The target is bacterial 50S ribosomal protein L30.

Target sequence: MQERVVAKAKKSKKLKITQVRSESGRQEKHRRTLRALGLRHYQHSVVQEDSPTLQGMIRKVSFMLDVQEVEE

Starting nanobody, numbered sequentially along the chain: EVQLVESGGGLVQPGGSLRLSCAASGFLFLAFDMSWVRQAPGKGLEWVATINDDGSKIYYVDSVKGRFTISRDNAKKSLYLQMNSLRAEDTAVYYCARVLGDENGNPYRDEIQHRGQGTLVTVSS

Modelled complex:
């Protein structure tokens, strides 16, 4: 009588985003994108919900970022 | 945590072929440039090939052009290196690496952020 339950676990995939290069001397478009990600300076980290919008912003400035998946 | 796990290495005769794979996890794979680098016994790391995030820009060290093909599958979070016409000087541990490019989107100036443990390729008669 043991029922196998296939639970669709709702996992909010979150990303820890760390600025690993200085924004000094960078193009304004890249600094604007960093601010939109919530990053204020070199070595600052934020945790954000993964979304297509977030991924787009990350791709624009990935040369300045360390990105890791983190558990909720 | 970021993980890169290489596979597909082995012993092969000169002129032979191998296909290396790299399984990536723990990060947004599609957003990052990826490289293969190698280290021959007693030598430093040598850059081999780089592919940018969407696969539209690909670069090779001159010694492997025409013989090696880098590719990626972003849906499978996988990086590949097809190695043909292998030579003894290709003997090395091959590493999959997540790299940083420059602000102009050129991956050839990459800084290695993470690499795996490597897979050994031995080319010998």
């Amino acid at each position: 009588m043991q029922e196998r339950v296939v639970a669709k676990a709702k996992k909010s995939k979150k990303l820890k985003i760390t600025q690993v290069r200085s924004e000094s001397g960078r193009q304004e478009k890249h600094r604007r994108t960093l601010r939109a990600l919530g990053l204020r300076h070199y070595q600052h980290s934020v945790v954000q919900e993964d979304s297509p919008t977030l991924q787009g912003m990350i791709r624009k400035v990935s040369f300045m970022l360390d990105v890791q998946e983190v558990e909720e | 945590e970021v993980q890169l796990v290489e596979s597909g290495g082995g012993l092969v005769q000169p002129g032979g072929s191998l296909r290396l794979s790299c399984a990536a996890s723990g990060f947004l794979f599609l957003a990052f440039d990826m490289s293969w680098v190698r280290q021959a016994p007693g030598k430093g790391l040598e850059w081999v090939a780089t592919i940018n995030d969407d696969g539209s820009k690909i670069y090779y060290v001159d010694s492997v052009k025409g013989r090696f093909t880098i590719s990626r599958d972003n849906a499978k979070k996988s990086l590949y290196l097809q190695m043909n016409s292998l030579r003894a000087e290709d003997t090395a541990v091959y590493y999959c690496a997540r790299v940083l490019g420059d602000e102009n989107g050129n991956p050839y100036r990459d800084e290695i952020q993470h690499r795996g443990q490597g897979t050994l390729v031995t080319v010998s008669s």

Every structure and binding outcome described here comes from computation rather than measurement.

## Variant 1

In the G26->K/D54->W/Q113->Y variant, predicted binding is stronger than in the starting design. In CDR2, W54 lies against target R59, which the aspartate only grazed; an aromatic ring is a natural partner for arginine. In CDR3, Y113 trades a hydrogen bond to the backbone of target L65 for packing against target V20 and D66. K26 in CDR1 keeps the backbone hydrogen bond with target E69.

Nearby, binder L28 gains packing and a backbone hydrogen bond with target V67, and the backbone of binder L30 bonds to target R59. No single mutation can take the credit, and all three are carried forward.

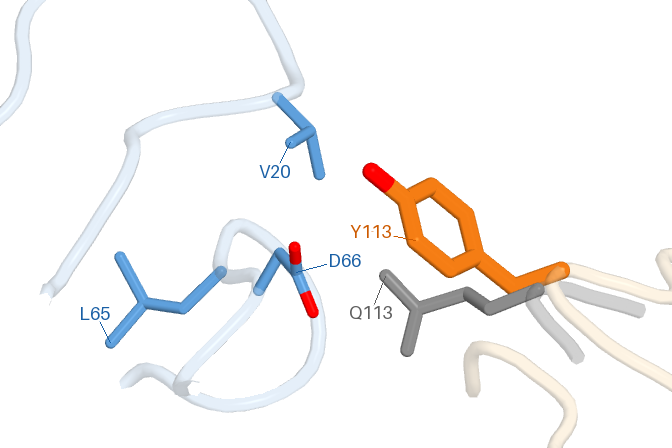
Q113->Y is shown with target V20, L65 and D66, with the old side chain gray, the new one orange and target residues blue. Throughout, dashed lines are the polar contacts of just the one model drawn; a bond that most other predictions lack is treated as absent in the text.

## Variant 2

F27->Y gives a much worse predicted binder than variant 1, the best design so far. F27 in CDR1 only brushes target V67, Q68 and E69, yet one added hydroxyl leaves the nanobody without a reliable placement. These light contacts do not explain the loss; the phenylalanine may help shape its own loop.

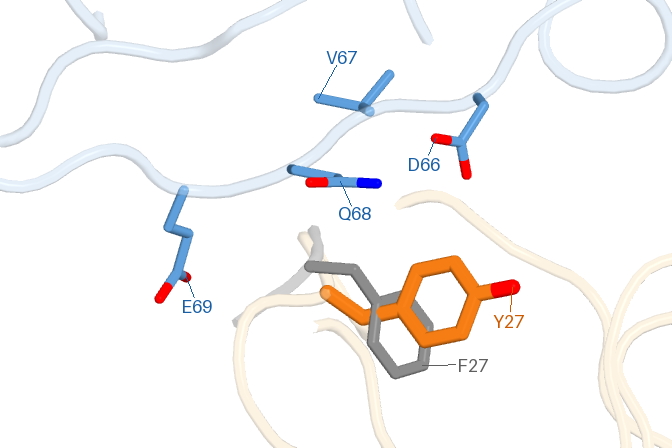
F27->Y is shown beside target D66, V67, Q68 and E69.

## Variant 3

The predicted effect of L30->Y on binding is strongly unfavorable. This CDR1 position keeps its packing and backbone hydrogen bond with target R59, and the tyrosine adds packing and a hydrogen bond with target Q55. The contacts thus fail to account for the result, a reminder that added interactions need not improve a design.

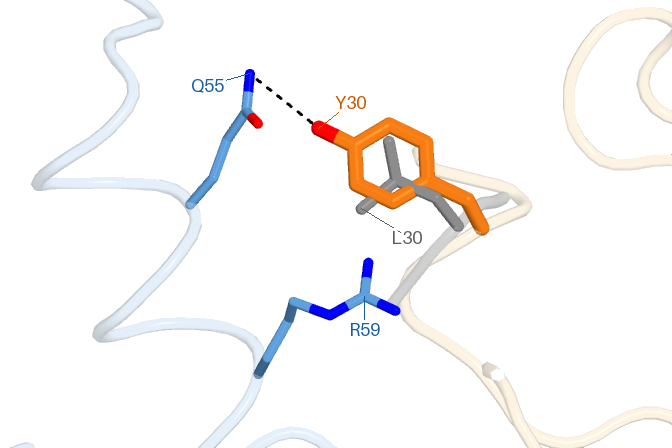
L30->Y is shown with target Q55 and R59.

## Variant 4

With W54->V/E103->N, the modelled association is far weaker than in variant 1. Valine scarcely reaches target R59. In CDR3, E103 had formed a salt bridge with target R26, hydrogen bonded to target H30 and the Q27 backbone, and packed against all three and target F63. The shorter, neutral asparagine retains only the bond to H30. Binder F32 also loses contact with target L65.

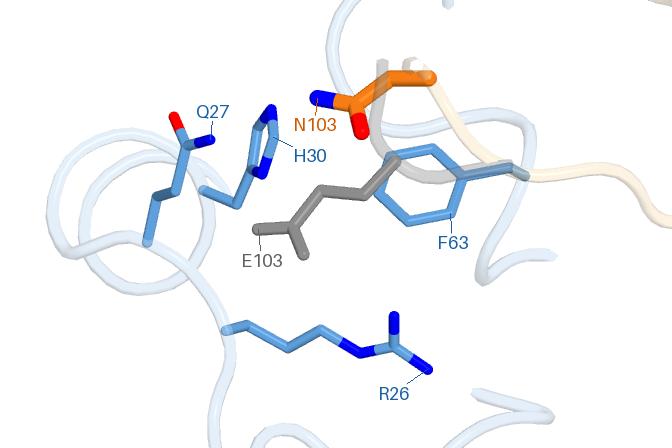
E103->N is shown among target R26, Q27, H30 and F63.

## Variant 5

L28->I/L30->K/D102->Y is predicted to make a much poorer binder, and no dependable complex emerges. L28 had rested against target Q55, I58 and V67, where a differently branched side chain might fit badly. Lysine at position 30 would bring positive charge near target R59, while tyrosine adds bulk where D102 only skimmed target F63. Any of these could contribute.

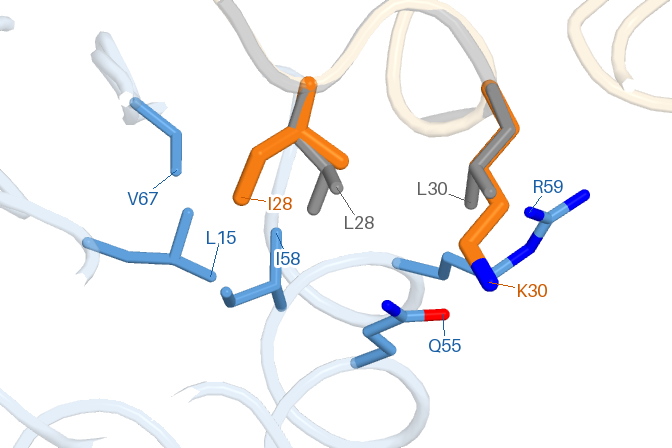
L28->I/L30->K is overlaid on the earlier design's pose, with target L15, Q55, I58, R59 and V67.

## Variant 6

For F27->P/L28->W/F32->A, the computed effect on binding is highly unfavorable. The nanobody cannot be placed with confidence, so only the old contacts offer clues. Alanine removes the ring that lay against target S62, L65 and V67, tryptophan may crowd the site of L28, and proline may distort CDR1 beside its backbone bond with target V67.

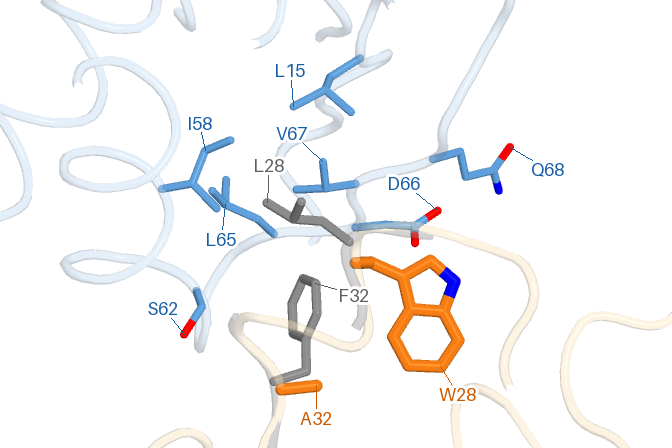
L28->W/F32->A is overlaid on the earlier design's pose, with target L15, I58, S62, L65, D66, V67 and Q68.

## Variant 7

In the F27->H/D53->E/E103->L variant, binding is expected to be far weaker than in the best design so far. Again the binding geometry is uncertain. Leucine cannot reproduce the polar side-chain interactions of E103, and lengthening D53 may disturb its salt bridge with target R59. Replacing F27 is also suspect, given variant 2.

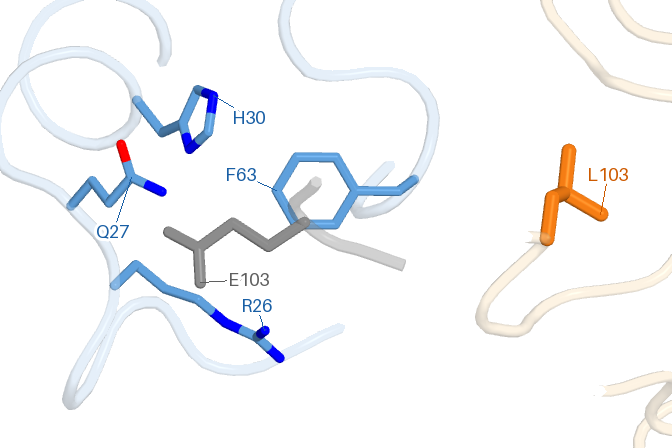
E103->L is overlaid on the earlier design's pose, with target R26, Q27, H30 and F63.

## Variant 8

E103->N alone yields a much worse predicted binder. The glutamate's network with target R26, Q27, H30 and F63 gives way to glancing contact with target R21 and R26. This isolates one mutation from variant 4 and shows that it suffices for a large loss. The site probably needs the reach of glutamate, its charge, or both.

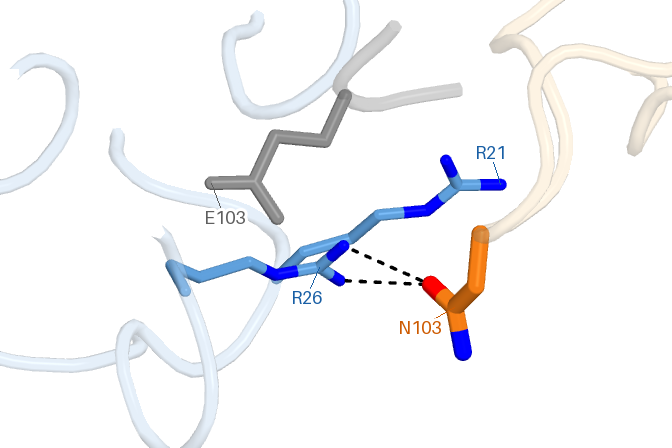
E103->N is shown with target R21 and R26, the old binder overlaid on the new pose.

## Variant 9

L30->V/E111->A has an unfavorable effect on predicted binding. Valine preserves the backbone hydrogen bond to target R59 but loses the packing that leucine supplied. In CDR3, alanine removes the salt bridge between E111 and target R21. Either loss could explain the decline.

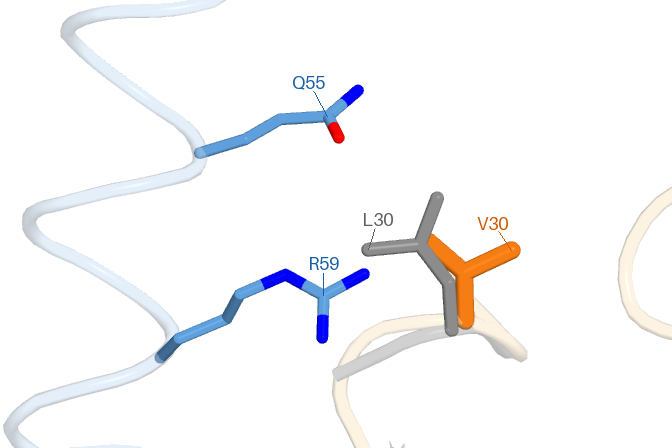
L30->V is shown beside target Q55 and R59.

## Variant 10

With L30->I/Y108->D, modelled binding is weaker than in variant 1. Like valine, isoleucine keeps the backbone bond to target R59 without packing against it. D108 in CDR3 forms a salt bridge with target R21, where tyrosine had no stable contact, but binder E103 loses its bridge with target R26. The new charge pair apparently does not offset the losses.

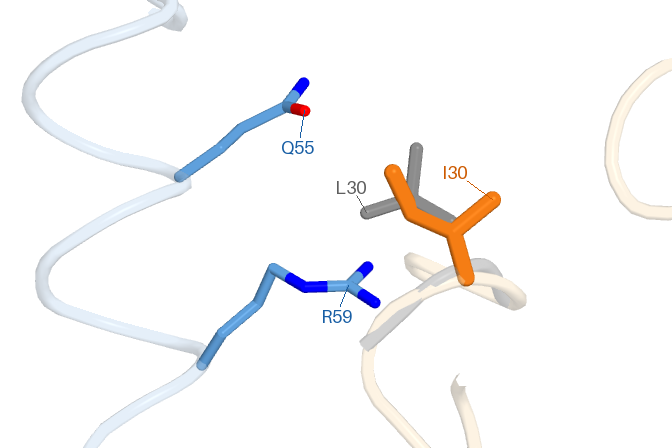
L30->I is shown with target Q55 and R59.

## Variant 11

L30->Q/H114->K gives a better predicted binder than variant 1. Glutamine keeps the backbone bond to target R59 and exchanges leucine's packing for a hydrogen bond to target Q55. Tyrosine also reached Q55 and fared badly, so any benefit may depend on glutamine's slimmer, flexible shape. In CDR3, H114 had grazed target D66, whereas K114 makes no persistent contact. Their contributions cannot be separated, and both mutations are carried forward.

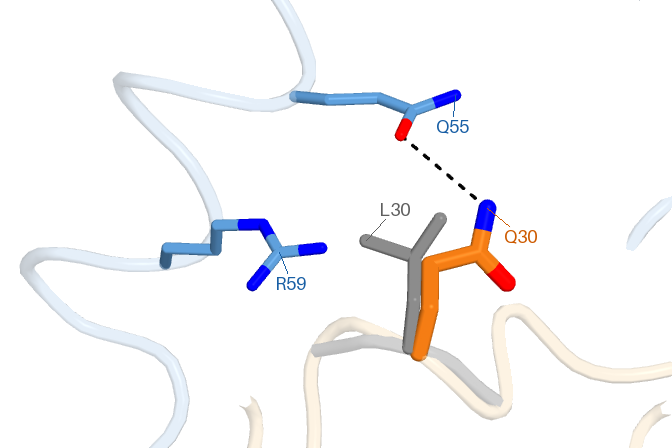
L30->Q is shown beside target Q55 and R59.

## Variant 12

The predicted effect of W54->E/G101->V/E103->V on binding is strongly unfavorable relative to variant 11. E54 fails to engage target R59 despite its complementary charge. V101 keeps the backbone bond to target R21, but V103 loses the hydrogen bonds to target Q27 and H30, along with packing against them and target F63. Binder F32 also parts from target L65.

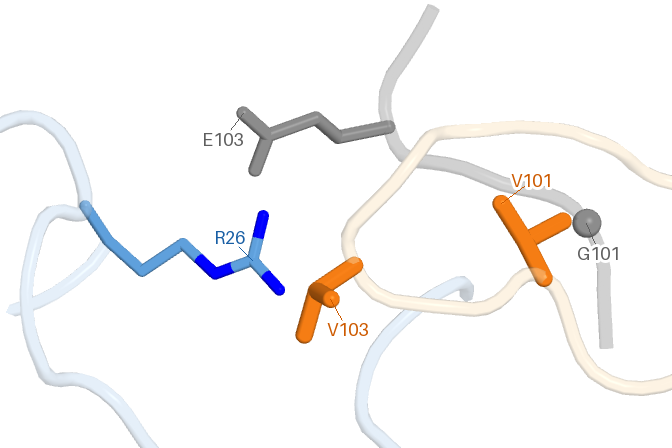
G101->V/E103->V is shown with target R26, the old binder overlaid on the new pose.

## Variant 13

In the K26->G/W54->D variant, computed binding is far weaker than in the best design so far. Both mutations restore starting residues. Glycine retains the backbone bond with target E69, while aspartate loses the packing against target R59. Binder V2 gains contact with target Q68. The missing ring is the most visible explanation, although greater flexibility at position 26 could also matter.

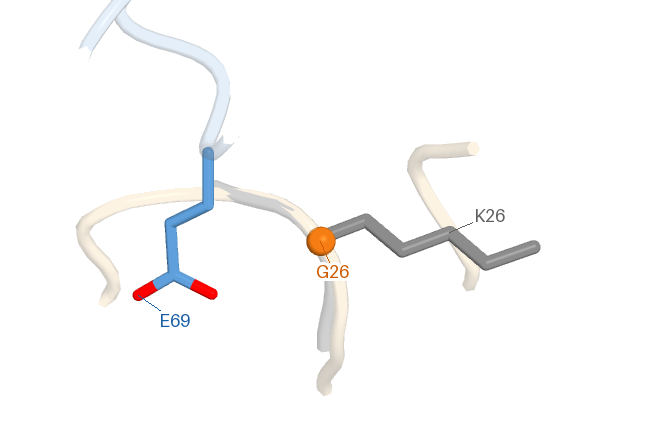
K26->G is shown beside target E69.

## Variant 14

D110->N produces a better predicted binder than variant 11. Neither residue at this CDR3 position holds a steady contact with the target. Elsewhere, binder N104 gains a hydrogen bond to target Q27 as binder E103 loses one, and the backbone of binder A31 loses its bond to target S62. These exchanges do not clearly explain the gain; removing the charge may let the loop settle differently. The mutation is carried forward.

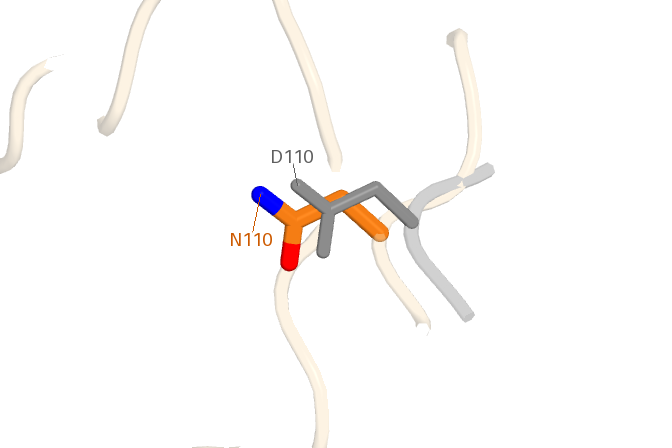
D110->N is shown with no target residue near enough to draw.

## Variant 15

Q30->T/W54->D has an unfavorable computed effect on binding relative to variant 14. The shorter threonine keeps the backbone bond to target R59 but loses the hydrogen bond to target Q55. Aspartate again fails to replace the tryptophan's packing, and binder L28 loses contact with target L15.

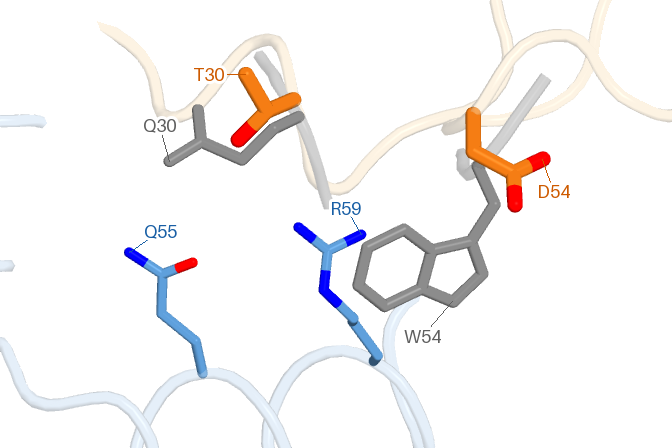
Q30->T/W54->D is shown with target Q55 and R59.

## Variant 16

With Q30->S/W54->D/Y113->Q, predicted binding is far weaker than in the best design so far. Serine bonds to target R59 but not Q55, D54 makes no lasting contact, and Q113 returns to the backbone of target L65, abandoning target V20 and D66.

Starting contacts reappear from binder V2, A31 and R98 to target Q68, S62 and V67, respectively. Meanwhile, binder L28 loses its packing against target L15 and V67 and its backbone bond with V67. This partly reverses variant 1, suggesting that Y113 may influence how CDR1 sits.

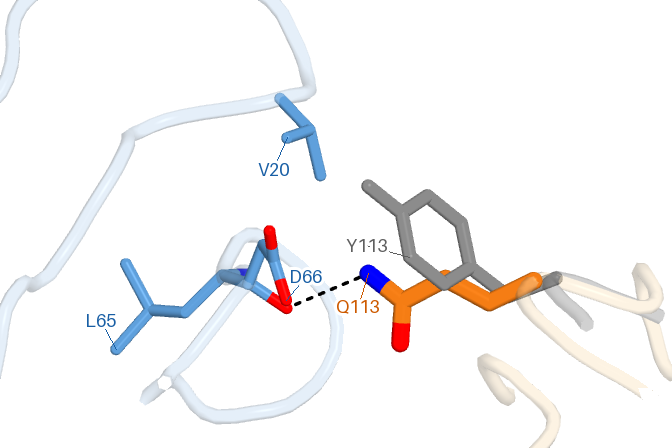
Y113->Q is shown with target V20, L65 and D66.

## Variant 17

W54->Y brings essentially no change in predicted binding. Tyrosine lies against target R59 as tryptophan does, suggesting that either aromatic face serves here. W54 is retained.

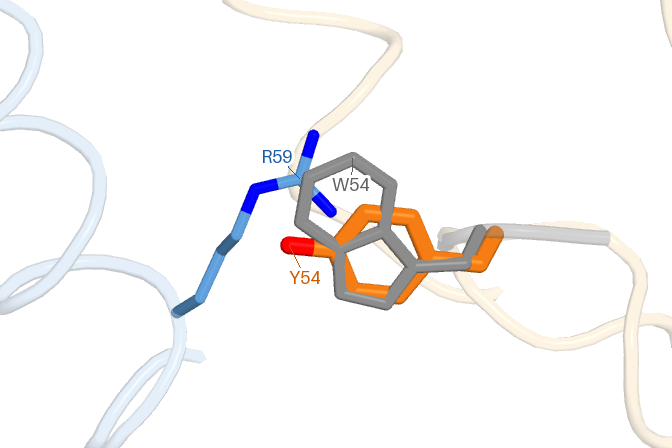
W54->Y is shown beside target R59.

## The final design

Variant 14 is the best overall, with far better predicted binding than the start and a confidently modelled interface. It carries G26->K/L30->Q/D54->W/D110->N/Q113->Y/H114->K.

Final sequence: EVQLVESGGGLVQPGGSLRLSCAASKFLFQAFDMSWVRQAPGKGLEWVATINDWGSKIYYVDSVKGRFTISRDNAKKSLYLQMNSLRAEDTAVYYCARVLGDENGNPYRNEIYKRGQGTLVTVSS

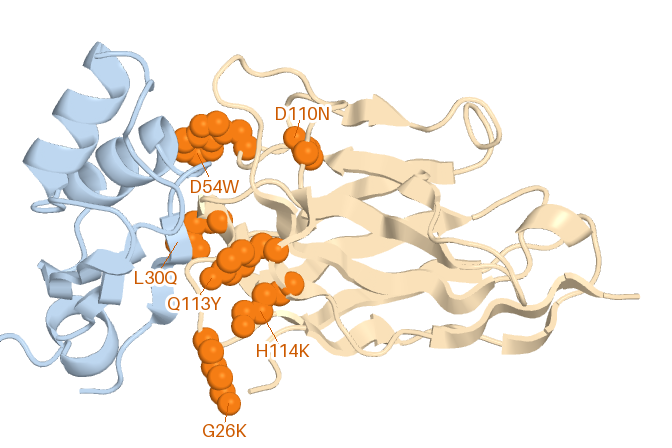
The final complex is shown with the target pale blue, the binder pale orange and side chains that differ from the start as orange spheres.

## What the target wants

The predictions favor a CDR1 whose backbone pairs with target E69 and V67 through positions 26 and 28, with hydrophobic L28 and F32 packing alongside. They favor an aromatic ring at binder position 54 against target R59. Binder Q30, hydrogen bonded to target Q55, and binder Y113, against target V20 and D66, also belong to favorable combinations, although neither is tested alone.

Complementary charges complete the modelled interface: binder D53, E103 and E111 meet target R59, R26 and R21, while binder K77 and R98 meet target E69 and D66. Single mutations give the clearest support to glutamate at binder position 103, phenylalanine at 27 and neutral asparagine over aspartate at 110.

On the binder, the predictions argue against tyrosine at 27 or 30 and against replacing E103 with a neutral residue. Less directly, because other mutations accompany them, they disfavor beta-branched residues at 30 and small or acidic residues in place of the ring at 54.